The target is a DUF4325 domain-containing protein from Pseudomonadota, or possibly one domain of it.

Target sequence: MYQIKIAKDFSRTPGGRHKRLGPASGEEFRDVLVQTLKMHPNENIEIIFDGAEGYGSSFLEEAFGGLVRLNLFPDNIIRDRLILTANSPDFETYVSETKQYIRDAISRKSIRR

Starting minibinder: MEIIKELKLYIPYDKDHSFEIKIKDGVLRLVFRSNKPGKKFKAVWELPLENGVIPKERLEEIFKDFYESNLEYIKRNR

Computed backbone of the complex, before any changes:
């Protein structure tokens, strides 16, 4: 299993939705997810949320909901191969919010079909 | 063009939710807090500033994005 610790491998203070708003944006982390999925095609990817100071909703939605919207990977790959982890209760809300953003993005694609 | 070098604002939204904007020592820090029992949530964005300052219009753009996305969180988690 390949592991990404957001706070260690990306940023302790992830930024806003778009790259133009500053560093460590949701769009930037989405690019990291794309590259990671391409480099590890037969492996689950664990995303560890612990250790950051916090995550904005726009960051999470762009990184993960945006990943779905790109249509580069099957929806089931995104839903099932990304293992979203909170080891401390303090980070569980970010995992639950992120799962919701993934579900919402998948649902919107299904409706348009 | 107006530039901003230091700022400290606390912005209560309601009894459970607040925003903070701080510029000090060349760093912009934005914080959103939800303090609902059992549903605590915190978003933090930190940005080092070029030359220790930020144009007012750029700060407004950055905060608008931060504010609107966390307002969406409030509405979804009422």
């Amino acid at each position: 299993m390949y592991q990404i610790k957001i706070a260690k491998d990306f940023s302790r203070t992830p930024g806003g939705r778009h790259k133009r708003l500053g560093p460590a944006s949701g769009e930037e982390f989405r690019d990291v997810l794309v590259q990671t999925l391409k480099m590890h095609p037969n492996e689950n990817i664990e995303i560890i949320f612990d250790g950051a100071e916090g995550y904005g909703s726009s960051f999470l939605e762009e990184a993960f909901g945006g990943l779905v919207r790109l249509n580069l990977f099957p929806d089931n790959i995104i839903r099932d191969r990304l293992i979203l982890t909170a080891n401390s209760p303090d980070f569980e809300t970010y995992v639950s919010e992120t799962k919701q953003y993934i579900r919402d993005a998948i649902s919107r694609k299904s409706i348009r079909r | 063009m107006e530039i901003i070098k230091e700022l400290k604002l606390y912005i209560p939204y309601d009894k459970d939710h607040s925003f903070e904007i701080k510029i000090k020592d060349g760093v912009l820090r934005l914080v959103f807090r939800s303090n609902k029992p059992g549903k605590k949530f915190k978003a933090v964005w930190e940005l080092p500033l070029e030359n220790g300052v930020i144009p007012k219009e750029r700060l407004e753009e950055i905060f608008k994005d931060f504010y609107e996305s966390n307002l969406e969180y409030i509405k979804r988690n009422r």

Nothing here is measured in a lab: every structure and every effect on binding is a computed prediction.

Assume E to A at position 46, on the binder's fourth strand, is introduced. Is binding predicted to drop?

No, it is predicted to stay level. E46 rests against the target's T13, with its negative charge close to that of the target's E53. Alanine keeps the T13 contact and removes the like charge, while binder V44 gains a backbone hydrogen bond to target Y55 and binder R76 loses its bond to target Y101. Relieving the apparent repulsion brings no net benefit, and the starting design remains the parent, the best design so far, on which the next mutation is made.

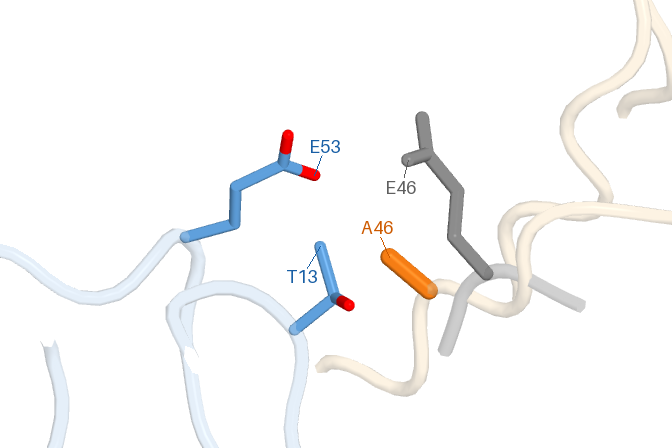
E to A at position 46 beside target T13 and E53, with the old side chain gray, the new one orange and target residues blue. Throughout, dashed lines are the polar contacts of just the one model drawn; the discussion ignores those that don't recur across predictions.

Does F to L at position 41, on the same strand, leave the target bound more firmly than the parent does?

No, the prediction is just as firmly. Leucine lies against the target's T93 and Y94 as phenylalanine does, and binder V44 picks up target T13. The aromatic ring seems dispensable, but a smaller hydrophobic group is no advance, so F41 stays.

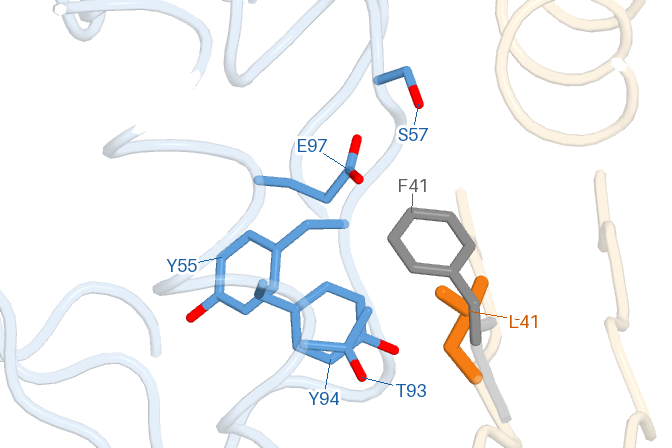
F to L at position 41, with target Y55, S57, T93, Y94 and E97.

How would binding shift if the binder took on R to F at position 29, on its third strand?

It would likely weaken. In the parent, R29 forms a salt bridge with the target's E53, which an uncharged ring cannot do. The model cannot place the mutant on the target with confidence, so its contacts are unknown, but the missing charge pair is a plausible cause. R29 is kept.

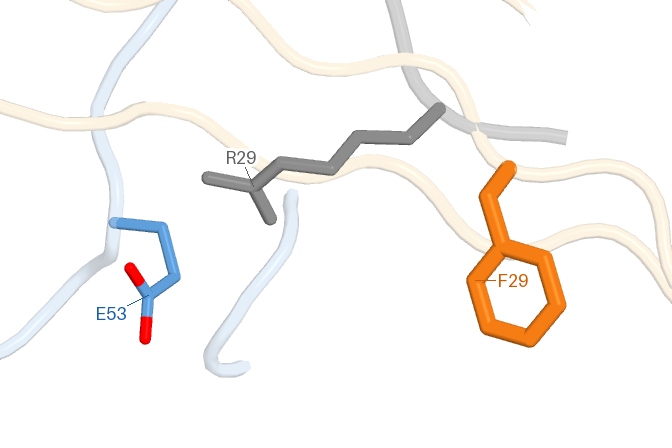
R to F at position 29, with target E53.

What does S to L at position 69, in the binder's first helix, do to binding?

It is predicted to impair binding severely. S69 sits against the target's S58 and hydrogen bonds to it. Leucine has no hydroxyl and needs more room, so it may both break the bond and crowd the surfaces apart. No reliable bound arrangement emerges to check this against, and the mutation is dropped.

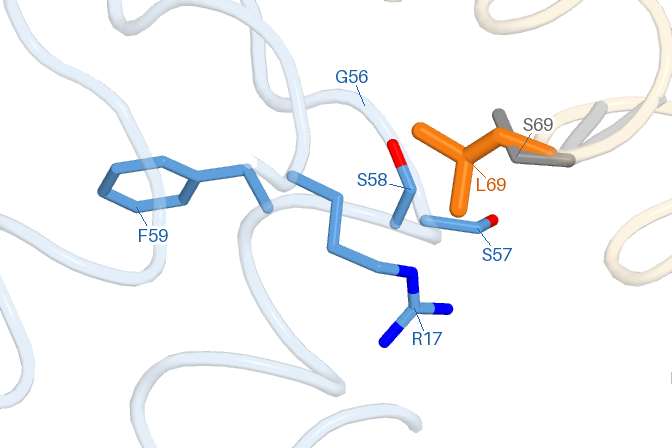
S to L at position 69, overlaid on the parent's pose, with target R17, G56, S57, S58 and F59.

In short, what is the expected effect of S to I at position 69?

It is expected to diminish binding greatly. Isoleucine branches closer to the backbone than leucine, but it too is bulky and unable to hydrogen bond to the target's S58, and again the complex is modelled without confidence. Together, the two designs suggest that this spot suits a small polar residue, though they cannot separate size from polarity. Serine stays.

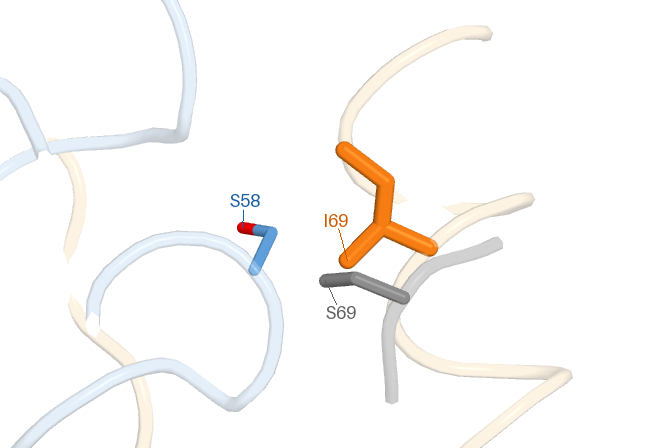
S to I at position 69, with target S58.

After E to Q at position 46, how well does the binder bind?

Probably about as well as before. Glutamine keeps glutamate's shape and its contact with the target's T13, without the charge near target E53. Binder V44 trades target E53 for G54, and binder N70 gains a hydrogen bond to target S57. As with alanine, removing the charge seems to matter little, and the parent is unchanged.

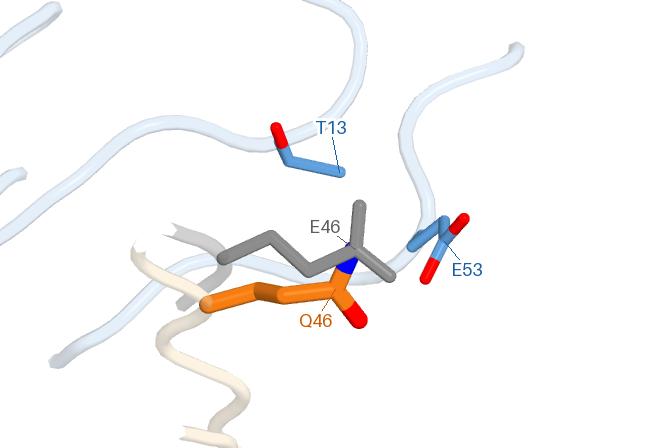
E to Q at position 46, with target T13 and E53.

Suppose F to R at position 41 is introduced. Is binding predicted to drop?

No, it is predicted to rise. Arginine gives up phenylalanine's contact with the target's T93 but still lies along Y94, and it adds a salt bridge to E97 and a hydrogen bond to the backbone of Y55. Binder W45 and E46 also gain hydrogen bonds, to target P23 and T13 respectively. Since leucine changes little here, the benefit probably comes from pairing a long stem that can pack with a charged tip that finds polar partners. This design becomes the parent.

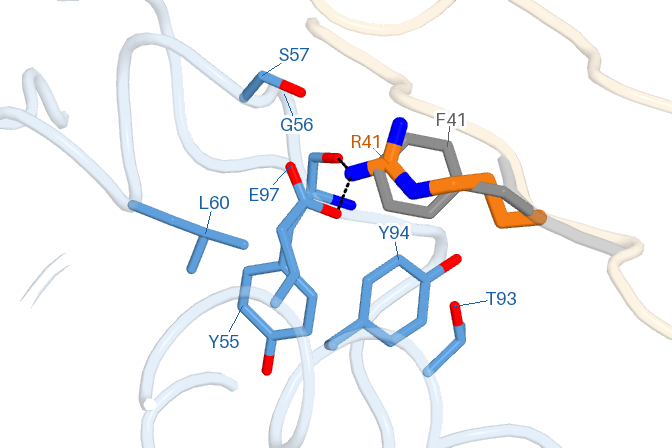
F to R at position 41, with target Y55, G56, S57, L60, T93, Y94 and E97.

Does K to A at position 42, next along the strand, leave the target held more firmly?

Yes, more firmly, according to the prediction. K42 uses its backbone to hydrogen bond with the target's Y55 and Y94, and it also touches E53. Alanine keeps both bonds and loses only the E53 contact. The contacts do not explain the gain, though a short side chain may let the strand settle more easily than a long, flexible one. A42 is carried forward alongside R41.

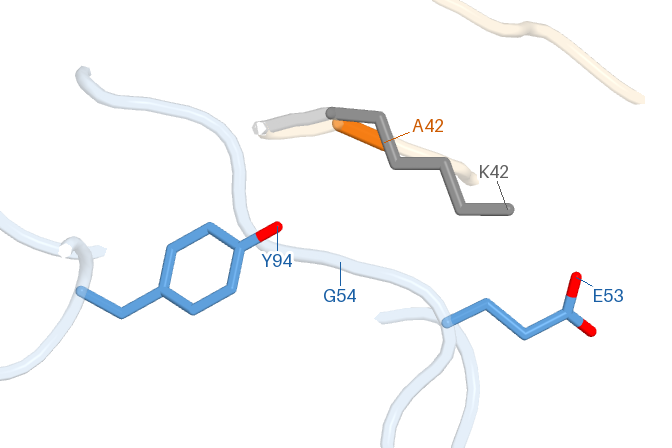
K to A at position 42, with target E53, G54 and Y94.

How would binding shift with V to I at position 44, also on the fourth strand?

It would likely weaken sharply. Both residues lie against the target's E53, and no contact is gained or lost elsewhere, so the contacts leave this large effect unexplained. Isoleucine is only one carbon larger, which hints at a fit with no room to spare. Valine is retained.

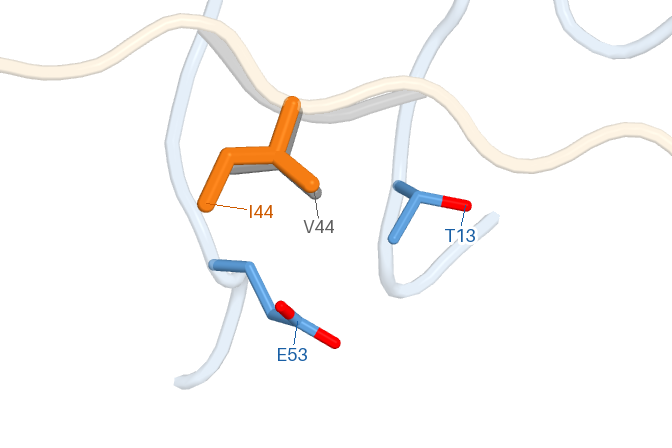
V to I at position 44, with target T13 and E53.

What does D to Y at position 65, in the first helix, do to binding?

It is predicted to enhance binding. Both residues touch the target's L21, but a broad, uncharged ring is presumably a better neighbor for leucine than a carboxylate is. The fourth strand also adjusts: binder W45 moves its hydrogen bond from the backbone of target P23 to that of G15, and exchanges contacts with P14 and G22 for one with G16, while binder L47 reaches target G22. Y65 joins R41 and A42 in the new parent.

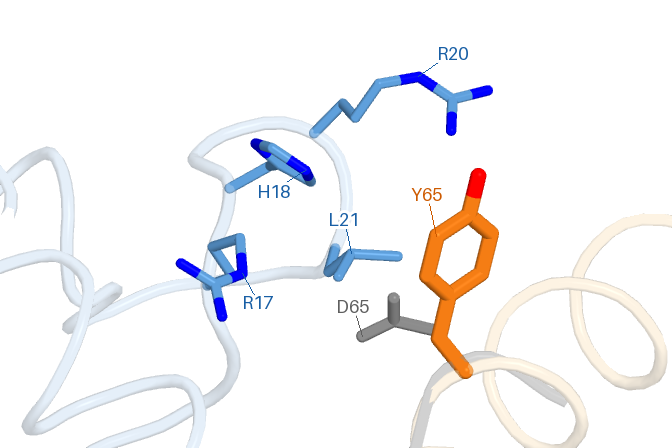
D to Y at position 65, with target R17, H18, R20 and L21.

Briefly, what is the expected effect of Y to I at position 65?

It is expected to have little or no effect. Isoleucine takes over the contact with the target's L21, although binder L47 slips away from target P23. This suggests that tyrosine's advantage over aspartate lies in offering a nonpolar surface, or shedding the charge, more than in its ring or hydroxyl. The parent keeps Y65.

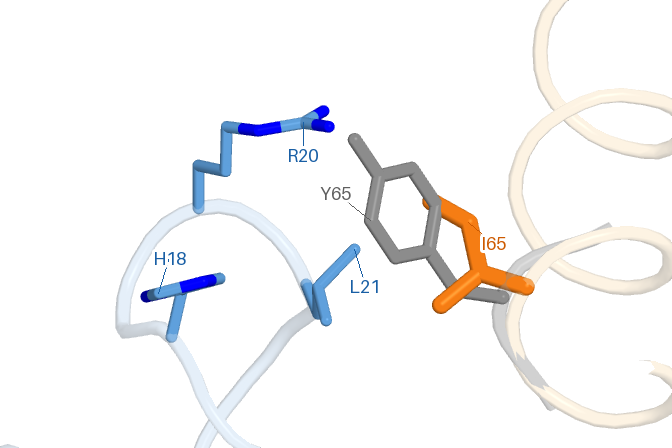
Y to I at position 65, with target H18, R20 and L21.

After E to F at position 46, how well does the binder bind?

Probably far less well than before. Phenylalanine still touches the target's T13 and removes the like charge near E53, but binder V44 loses target T13 and binder L47 loses target P23, while binder Y65 gains target R20. Alanine and glutamine are tolerated here in the starting design, so the likelier problem is a large, rigid ring disturbing the way the strand lies. E46 stays.

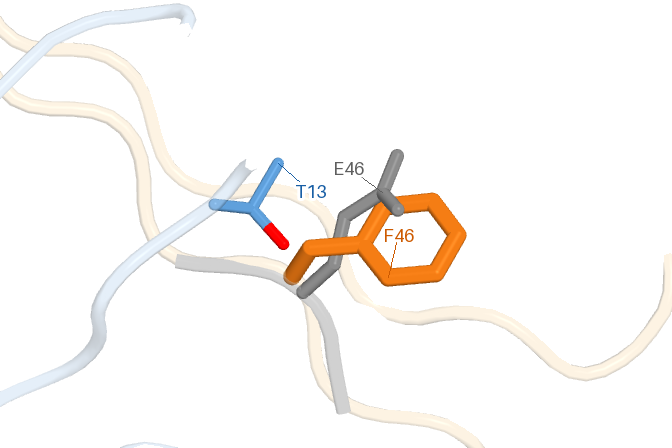
E to F at position 46, with target T13.

Assume A to G at position 42 is introduced. Is binding predicted to drop?

Yes, it is predicted to drop. The backbone bonds to the target's Y55 and Y94 survive, and binder R41 and S69 even gain hydrogen bonds to target S57 and S58 respectively, so lost contacts are not the explanation. Glycine is flexible and a poor strand former, and it may make the bound shape costlier to hold. Alanine is kept.

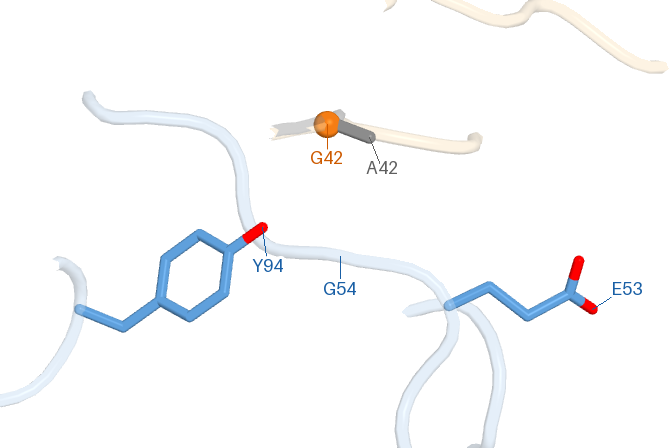
A to G at position 42, with target E53, G54 and Y94.

Does E to A at position 61, in the first helix, leave the target bound more firmly than the parent does?

No, less firmly, the model predicts. E61 forms a salt bridge with the target's R20, whereas alanine has no lasting contact with the target. Binder W45 also loses target L21, and binder L47 loses target P23. The charge pair appears to help secure this stretch of the target against the binder, and E61 remains.

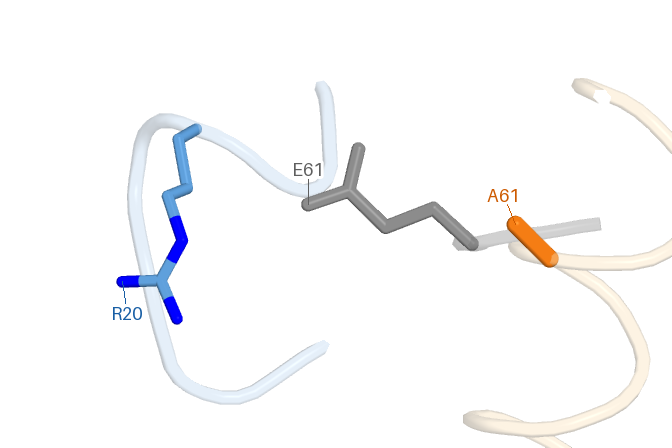
E to A at position 61, with target R20.

How would binding shift if the binder took on A to H at position 42?

It would likely weaken. Histidine makes the same backbone bonds to the target's Y55 and Y94, and the one new contact is between binder Y65 and target R20, so the contacts offer no clear reason. With lysine, glycine and histidine all trailing alanine, the position seems to favor a side chain that is small without leaving the backbone loose. A42 stays.

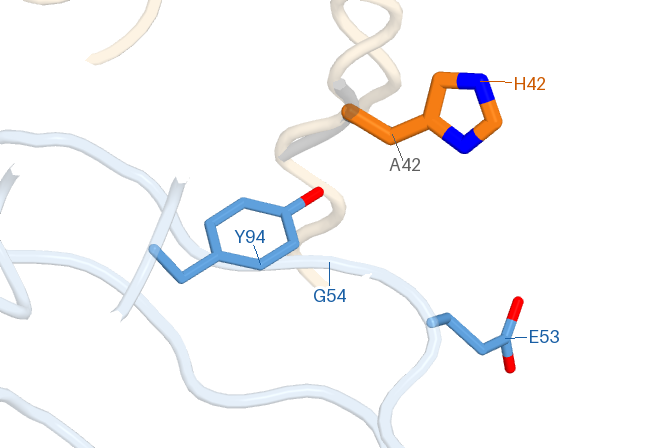
A to H at position 42, with target E53, G54 and Y94.

What does A to Y at position 43, on the fourth strand, do to binding?

It is predicted to impair binding badly. A43 only grazes the target's G54, Y55 and G56. Tyrosine presses against all three and hydrogen bonds to the backbone of target P14 and G15, but binder A42 loses its bonds to target Y55 and Y94, and binder W45 loses its bond to target G15. Binder V44 forms a backbone bond with target E53 instead. The ring appears to push the strand out of its original pairing, at a cost the new contacts do not repay. The mutation is not adopted.

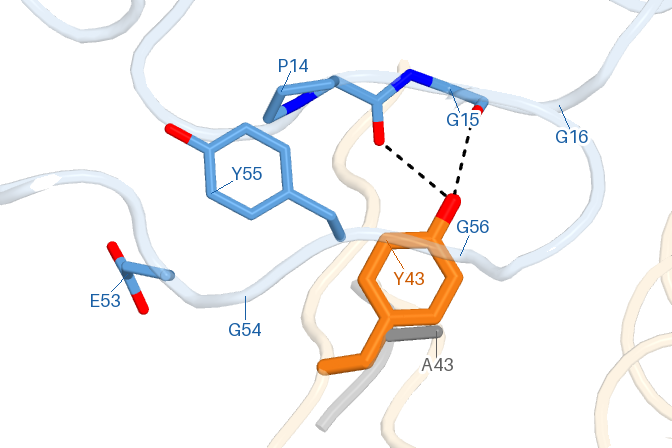
A to Y at position 43, with target P14, G15, G16, E53, G54, Y55 and G56.

Which design comes out best overall?

It is the one combining F to R at position 41, K to A at position 42 and D to Y at position 65. It is predicted to bind far better than the starting design, with a confidently modelled interface.

Final sequence: MEIIKELKLYIPYDKDHSFEIKIKDGVLRLVFRSNKPGKKRAAVWELPLENGVIPKERLEEIFKYFYESNLEYIKRNR

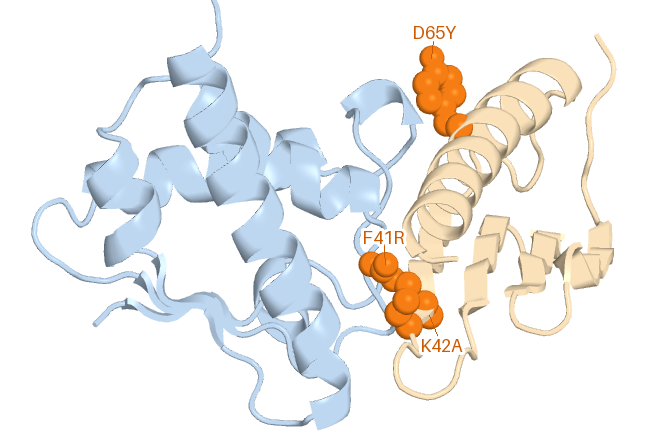
The final complex, with the target pale blue, the binder pale orange and the side chains that differ from the start as orange spheres.

What does this target want from a binder?

The predictions favor a closely fitted fourth strand whose backbone bonds to the target's Y55 and Y94, with alanine at binder positions 42 and 43 and valine at 44. Further along, binder W45, L47 and P48 cover the target's G15, G16 and L21 to P23, though none is tested by mutation. Binder position 46 accepts glutamate, glutamine or alanine.

Around this strand, the predictions favor complementary charges: binder R41 with target E97, binder R29 with target E53, and binder E61 with target R20. Binder position 65 does best with tyrosine or isoleucine against target L21, and position 69 fares better with serine than with either hydrophobic replacement.

They disfavor removing the charge at binder position 29 or 61, loosening position 42 with glycine, and adding bulk at 42, 43, 44 or 69, or an aromatic ring at 46. Extra contacts seem to be of little use when they displace the strand's backbone bonds.